# Nanobody substitutions against a cobalamin-binding protein

The target was the cobalamin-binding protein from Rhodobacterales.

Target sequence: MAPPHPEVGDSSGDEAAADITCLPFAQVTAEALDRIRPDVVVSSLVGPGFDCLDLSERLAAAGFRGKYRAIAPTVPDPDLVRREITDRFPALDFDLVVLADRS

Starting nanobody, numbered sequentially: DVQLVESGGGLVQPGGSLRLSCAASGDTSSIHRMGWYRQAPGKQRELVATINSGGNTHYADSVKGRFTISRDNAKNTVYLQMNSLRPEDTAVYYCNAQARTYYGSVDYYWGQGTLVTVSS

This is the structural model for those sequences.
């Protein structure tokens, strides 16, 4: 269910039509973000060549101001992951979505 | 399953140095990140330093410039060189390994912890 590569898009949430661009992690650069101007970035918690810490660092360095959501089926300690990101990148609107916790 | 064995903790005076080691064994092929966390009494466990399989490192701001993480890829072993130690570095230090699972999830493995005490 979680995408294997970062997805970037102009999405307003649950029901809006979205323009979605899928980028390999290597192509998520400040130049690409400036070109695409996404409102939301979505990724798996861990993907090919990256995890949410790596992507958070890159988004923060690029000045990304939208939402970043990492998705995982299960996580042993979700609050540890959330704190790790929010403490290091306090300006980044990060959250972790754990699918097993949804009803 | 992954087993983690830490070593190198102890008692040291302020300004001193210690080197921690953590060796991973077992099903290590899925490990994509290893690192060190610490927990002082009454506090939450916090990230100290990590290194991924490509060699990229991250450090907590409180340890930047004093601590260095390194990895021996052939041995699945990471090291934490801790210099210029301060009393506030006193904590139990835990080795962590993060193993990729299917669909981009992660399993966390923890060592038993090694106590570092910085006190005069």

All structures and binding effects were predicted from computer-generated interfaces, and none was measured.

## CDR3 and the acidic patch

G104V+Y108L made the modelled interaction much weaker. In the starting design, which served as the first template, the backbone of CDR3 Gly104 hydrogen-bonded to that of target Leu45 and Val46, and binder Tyr108 lay against target Pro76 and Leu80. The variant could not be placed reliably. Valine may have restricted the loop, or leucine may have covered less surface than the ring.

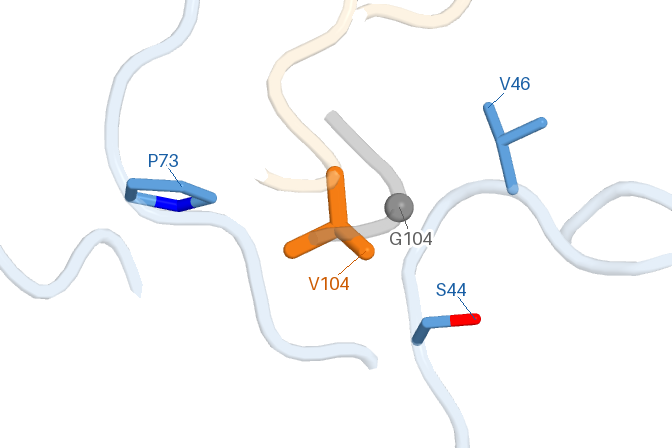
G104V is shown near target Ser44, Val46 and Pro73, with the old side chain in gray, the new one in orange and target residues in blue. Dashes in these pictures mark polar contacts in a single prediction; a bond that most other predictions lack is treated as absent in the text.

R33Y+V106F was also predicted to bind far more weakly, and had no dependable pose. In the template, CDR1 Arg33 formed salt bridges with an acidic patch, target Asp51 and Asp54, while CDR3 Val106 rested on target Leu45. Tyrosine cannot supply that positive charge, although the bulkier phenylalanine may have contributed too.

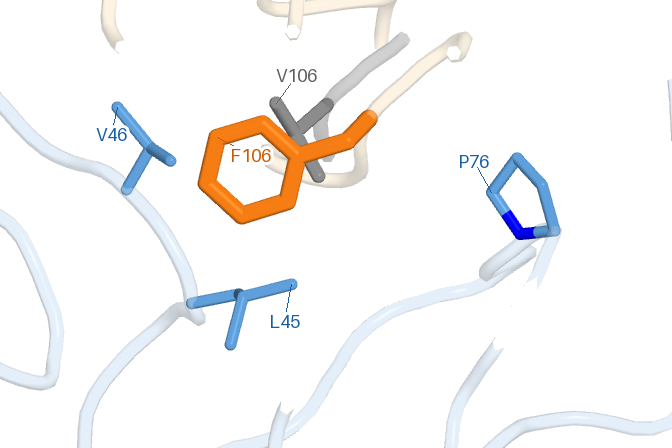
V106F is shown beside target Leu45, Val46 and Pro76.

With T50F+V106A, the modelled interaction got weaker. CDR2 Thr50 had only grazed target Leu53, and there may have been little room there for a ring. Alanine also offered less side chain to set against target Leu45. The variant's placement was too uncertain to test either idea.

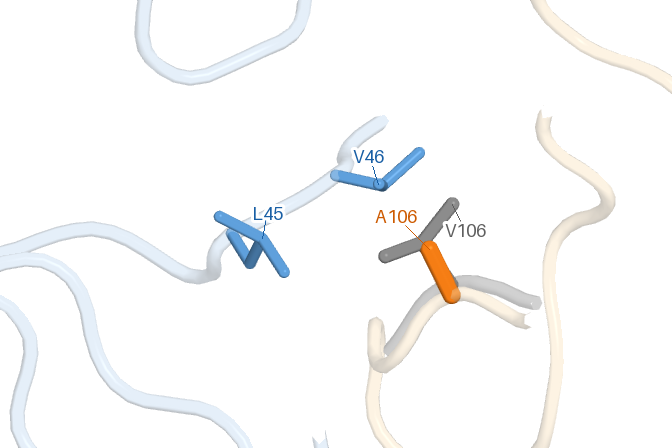
V106A is shown with target Leu45 and Val46.

H58N+Q98R+Y103I was predicted to bind more tightly and became the template. CDR3 Gln98 had hardly reached target Asp51, whereas Arg98 formed a salt bridge with Glu84 on a target helix. In CDR2, His58 had contacted target Leu53 and Glu57 and hydrogen-bonded to Asp54; Asn58 kept the Leu53 contact and bonded to target Arg88 instead. Binder Ile103, like the tyrosine before it, only brushed the target, and binder Arg33 gained packing against Leu53. The new charge pair was a plausible source of the gain, but no substitution was tested alone.

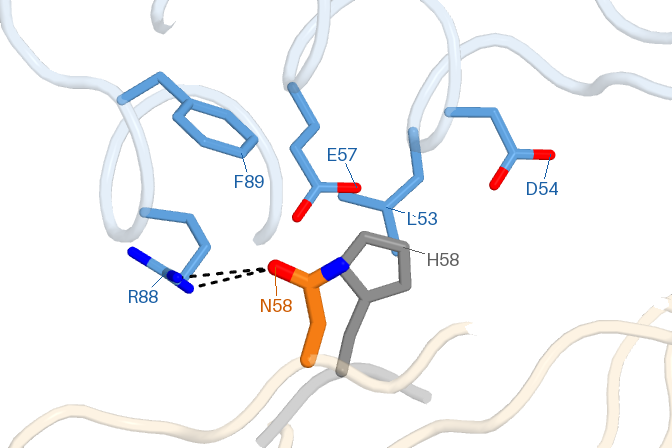
H58N is shown among target Leu53, Asp54, Glu57, Arg88 and Phe89.

S30R+G104Y strengthened the modelled interaction, and both substitutions were carried forward. Binder Gly104 had by then been only loosely in touch with target Val46 and Pro73. Tyrosine reached Met1 and Pro4 at the target's N-terminus, and neighbouring binder Ile103 settled onto Pro73. Binder position 30 made no lasting contact as either residue, so the ring was the likelier contributor.

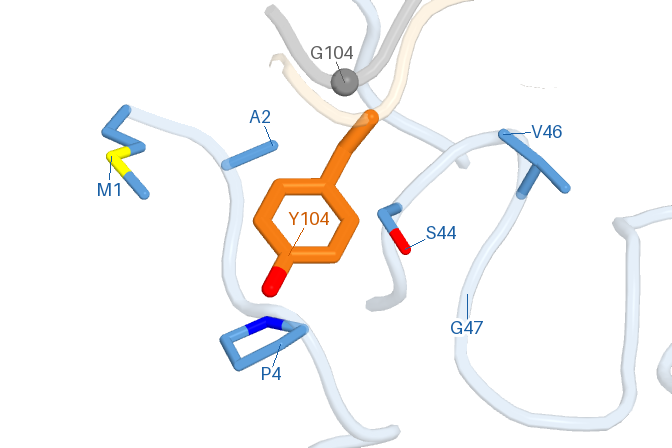
G104Y is shown with target Met1, Ala2, Pro4, Ser44, Val46 and Gly47.

## CDR1, CDR2 and the target helices

N56M+R100M left the design predicted to bind much more weakly. CDR2 Asn56 had hydrogen-bonded to target Glu57, and CDR3 Arg100 to the backbone of target Gly47. Neither methionine kept its predecessor's bond: Met56 scarcely met Glu57, and Met100 retained only the packing against target Val46. Binder Tyr104 also lost target Met1. The missing polar contacts may have explained the drop, though their shares could not be separated.

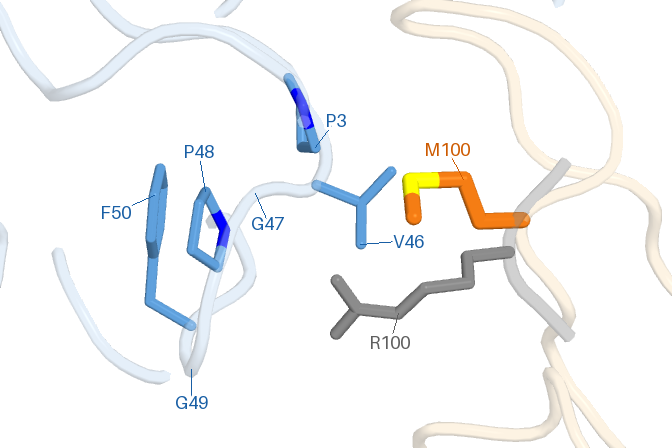
R100M is shown beside target Pro3 and the loop from Val46 to Phe50.

T50L+N56Y+N58E, all in CDR2, weakened the modelled interaction sharply, and no trustworthy pose emerged. The substitutions enlarged a side chain near target Leu53 and removed the asparagines that had bonded to target Glu57 and Arg88. Glutamate might have seemed a good partner for Arg88, but target Asp54 and Glu57 were also close and could have repelled it.

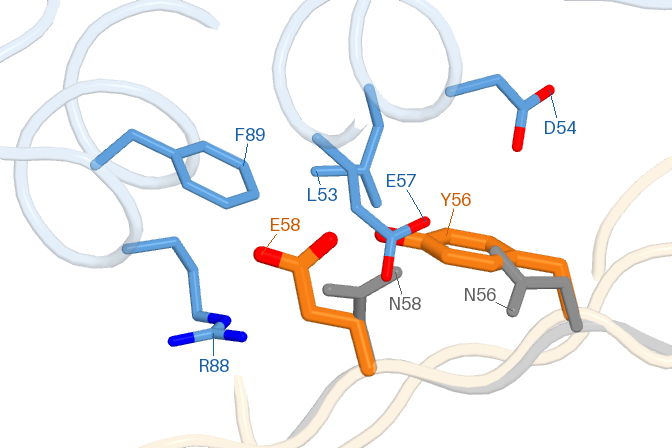
N58E and N56Y are shown near target Leu53, Asp54, Glu57 and Arg88, with the variant laid onto the earlier design's pose.

For R33Y+I103M, predicted binding was far weaker. Binder Arg33 had paired with target Asp51 and Asp54 and leaned on Leu53, while binder Ile103 had covered target Pro73. As with the earlier R33Y design, the complex could not be modelled with confidence. The same result with a different accompanying substitution pointed toward the loss of arginine.

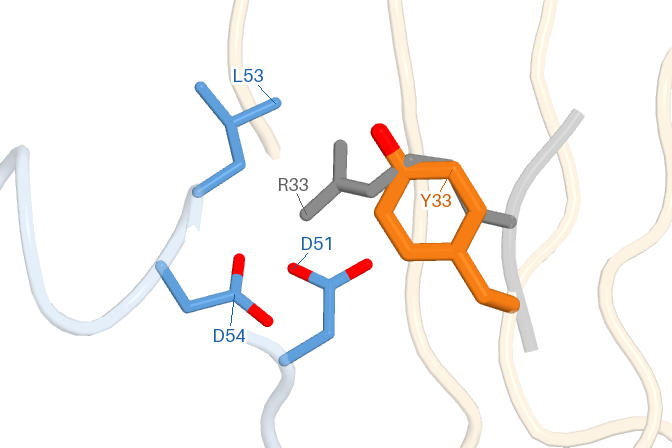
R33Y is shown with target Asp51, Leu53 and Asp54.

H32Y+Y59L left the modelled interaction about unchanged and was not adopted. CDR1 Tyr32 covered target Val46 and Asp51 as histidine had, but without the hydrogen bond to Asp51. Binder position 59 bonded to target Arg88 through its backbone, which probably explained why leucine could do the same job. Binder Ile103 lost its packing against target Pro73, with no evident net cost.

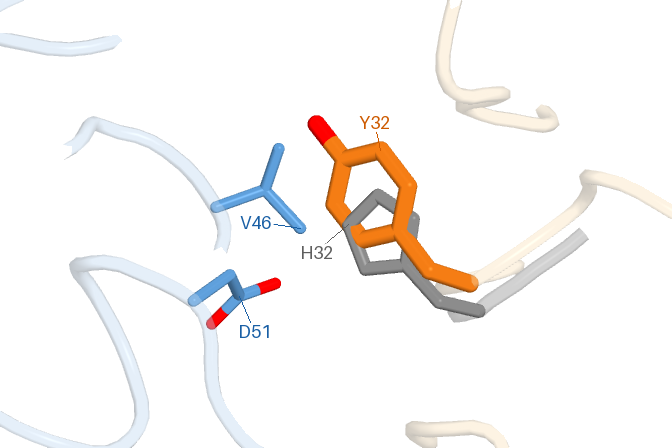
H32Y is shown next to target Val46 and Asp51.

R33H+Y108H was predicted to bind much more weakly, with no reliable placement. Histidine is shorter than arginine and mostly uncharged at neutral pH, so it was probably a poor partner for target Asp51 and Asp54. At binder position 108, it also put a smaller ring where tyrosine had lain against target Pro76.

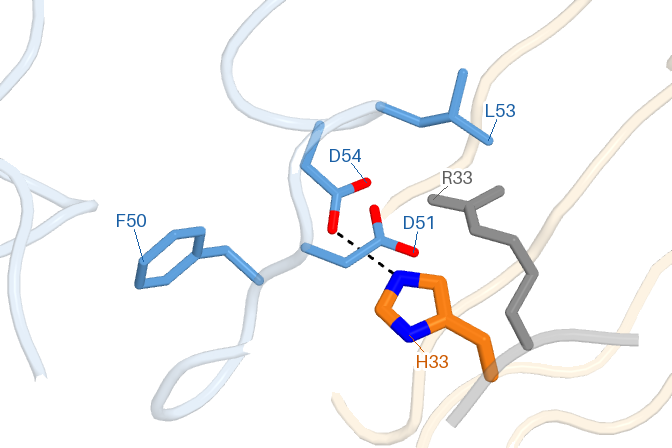
R33H is shown among target Phe50, Asp51, Leu53 and Asp54.

## CDR3, the target loops and the N-terminus

After N52Y+I103L+S105N, the modelled interaction was far weaker. In the template, binder Asn52 hydrogen-bonded to target Asp54, binder Ile103 touched target Pro73, and binder Ser105 bonded to the backbone of target Thr74. Larger residues may not have fitted where the short polar ones had, but without a credible pose the cause stayed open.

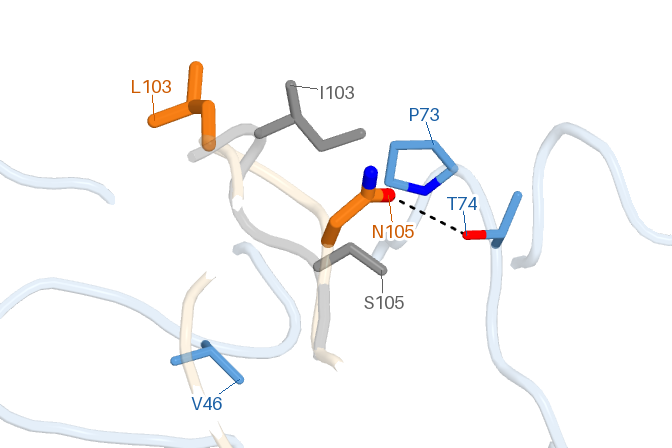
S105N and I103L are shown with target Val46, Pro73 and Thr74.

N58H+Y104G+V106S, which restored two starting residues, was predicted to bind more weakly. Binder Gly104 and Ser106 made no stable contact, giving up the packing against target Met1, Pro4 and Leu45. Binder His58 touched target Leu53 and Arg88 but lacked asparagine's hydrogen bond. The nanobody also shifted: its His32 traded target Val46 and the Asp51 bond for Gly49, Phe50 and a bond to Asp54, and its Tyr59 lost the backbone bond to Arg88. The replaced side chains had apparently helped to hold the overall orientation.

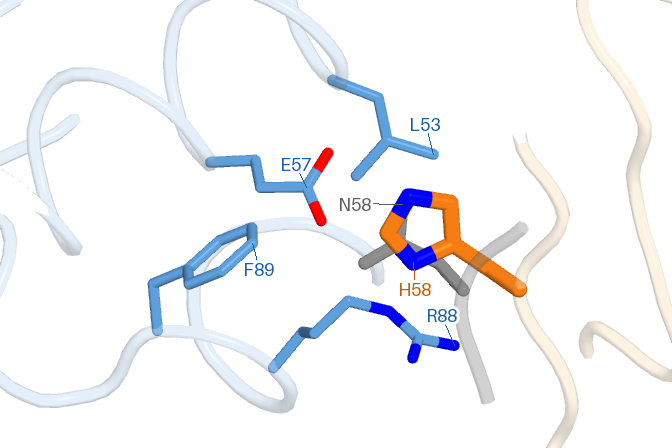
N58H is shown near target Leu53, Glu57, Arg88 and Phe89.

Y102S+V106T made the modelled interaction stronger, and this design became the template. Binder position 102 had no persistent contact before or after. Thr106, similar to valine in shape but more polar, lay against target Val46 instead of Leu45. Binder Ile103 moved from target Pro73 to Pro48, and binder Tyr104 added target Gly47 and Pro48. Meanwhile binder His32 lost its bond to target Asp51, and binder Arg100 its packing against Val46. The benefit seemed to come from CDR3 reseating on this target loop, which either substitution could have prompted.

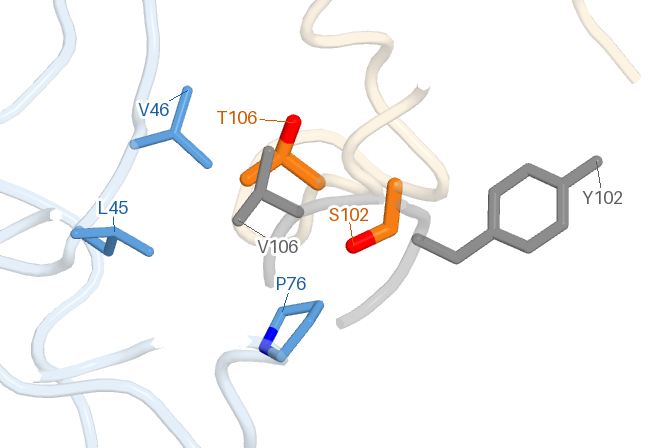
V106T and Y102S are shown with target Leu45, Val46 and Pro76.

N56G+Y104W gave much weaker predicted binding. In the template, binder Tyr104 hydrogen-bonded to the backbone of target Pro4 and lay against Pro4, Gly47 and Pro48. Tryptophan contacted only target Ala2 and Pro4, losing both the bond and the loop, which suggested that an aromatic ring alone was not enough. Glycine at binder position 56 also gave up the bond to target Glu57 and may have loosened CDR2.

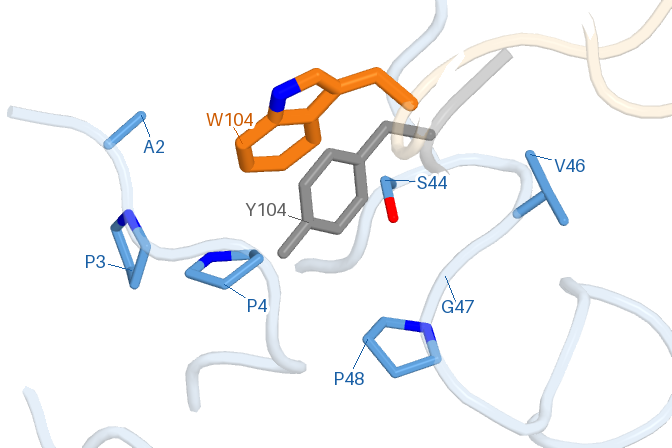
Y104W is shown among target Ala2, Pro3, Pro4, Val46, Gly47 and Pro48.

With N56F+T106F, the modelled interaction got weaker. Binder Phe56 had no regular target partner, and Phe106 sat on target Leu45 rather than Val46. Binder Ile103 and Tyr104 lost their packing in the target's Gly47 and Pro48 segment, as though the larger residue had unseated CDR3. New hydrogen bonds from binder His32 and Asn58 to target Asp51 and Glu57, respectively, did not compensate, nor did a salt bridge from binder Arg98 to Asp51.

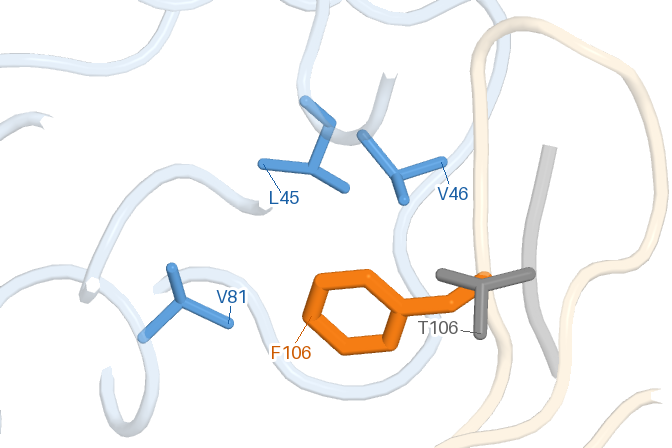
T106F is shown beside target Leu45, Val46 and Val81.

I103Y+Y104G, a return to the starting residues at both positions, was predicted to bind more weakly. Binder Tyr103 lay against target Met1 and Pro73 instead of Pro48, and Gly104 exchanged the ring's contacts for a backbone hydrogen bond with target Val46. Binder Thr106 and Tyr108 lost target Val46 and Val81, respectively. Binder His32 and Arg100 recovered earlier contacts and binder Asp61 paired with target Arg88, yet these gains appeared to be worth less than the template's CDR3 packing.

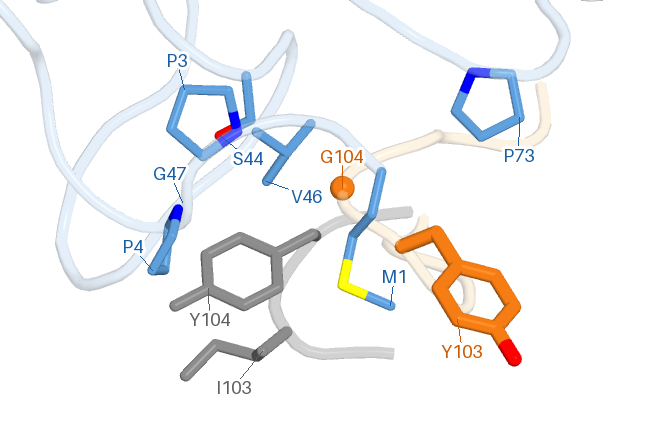
Y104G and I103Y are shown with target Met1, Pro4, Val46, Gly47 and Pro73.

Y59H+I103L+Y104D greatly weakened the modelled interaction. Binder His59 kept the backbone bond to target Arg88, making CDR3 the more likely cause. There, Leu103 sat on target Pro73 instead of Pro48, and Asp104 made only a backbone bond with target Val46, against which binder Arg100 packed again. A short, charged side chain was probably ill suited to the proline-rich surface that tyrosine had covered.

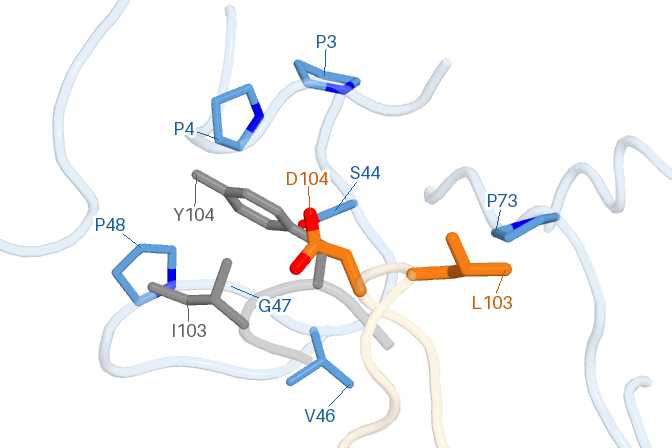
Y104D and I103L are shown near target Pro4, Val46, Gly47, Pro48 and Pro73.

## CDR2 and the target glutamates

N56T+Y59S+R98S was predicted to bind far more weakly and could not be positioned with confidence. In the template, binder Asn56 bonded to target Glu57, the backbone of binder Tyr59 to target Arg88, and binder Arg98 paired with target Glu84. Losing that salt bridge was a reasonable suspect, though either CDR2 substitution could have added to the cost.

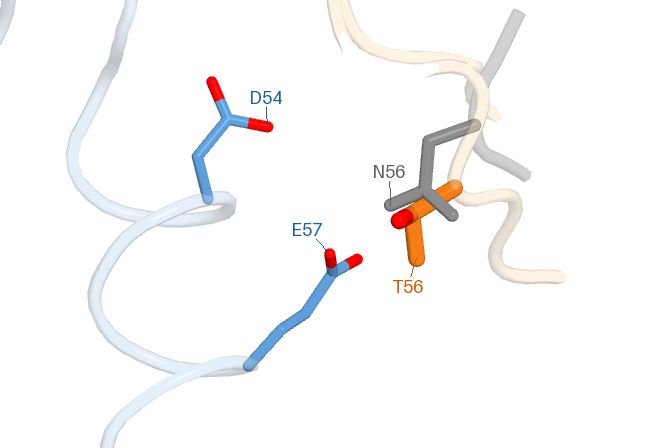
N56T is shown with target Asp54 and Glu57.

N56A+S105T made no appreciable difference to predicted binding, so the template was retained. Binder Ala56 lost the hydrogen bond to target Glu57, but binder Asn58 formed one in its place. Binder Thr105 packed against target Pro73, whereas serine had only skimmed target Val46. The Asn56 bond therefore looked replaceable, a reason not to blame its loss alone for earlier declines.

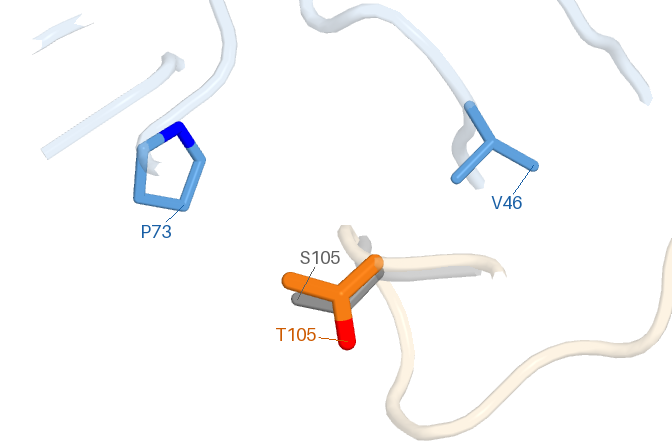
S105T is shown beside target Val46 and Pro73.

## The whole interface

The best design combined S30R+H58N+Q98R+Y102S+Y103I+G104Y+V106T. It was predicted to bind far more tightly than the starting nanobody, and its interface was modelled with confidence.

Final sequence: DVQLVESGGGLVQPGGSLRLSCAASGDTSRIHRMGWYRQAPGKQRELVATINSGGNTNYADSVKGRFTISRDNAKNTVYLQMNSLRPEDTAVYYCNARARTSIYSTDYYWGQGTLVTVSS

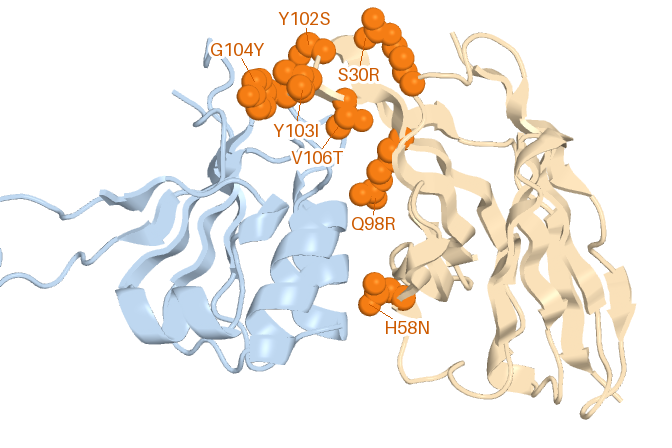
The whole final complex is shown with the target in pale blue, the binder in pale orange and the side chains that differ from the start as orange spheres.

The predictions favored positive charge facing the target's acidic residues, with binder Arg33 at target Asp51 and Asp54, and binder Arg98 at target Glu84. Short polar side chains suited CDR2, where Asn52 bonded to target Asp54 and binder Asn58 to target Arg88. In CDR3, they favored Tyr104 spanning target Pro4, Gly47 and Pro48, flanked by a hydrophobic Ile103 and a compact Thr106. Binder Arg100 bonded to the same target loop, and binder Tyr108 covered target Pro76 and Val81. Framework Tyr37, Gln44, Arg45, Leu47 and Trp110 met the target helix bearing Leu80, Arg83 and Glu84, but were never varied.

The predictions went against designs that replaced binder Arg33, Arg98, Arg100 or Tyr108, enlarged position 50 or 52, or put glutamate at 58. They also disfavored glycine, aspartate or tryptophan in place of Tyr104, and alanine, serine or phenylalanine at 106. Binder positions 32, 56, 59 and 105 tolerated some substitutions. Because every design changed several residues together, these preferences were inferred from combinations rather than established one position at a time.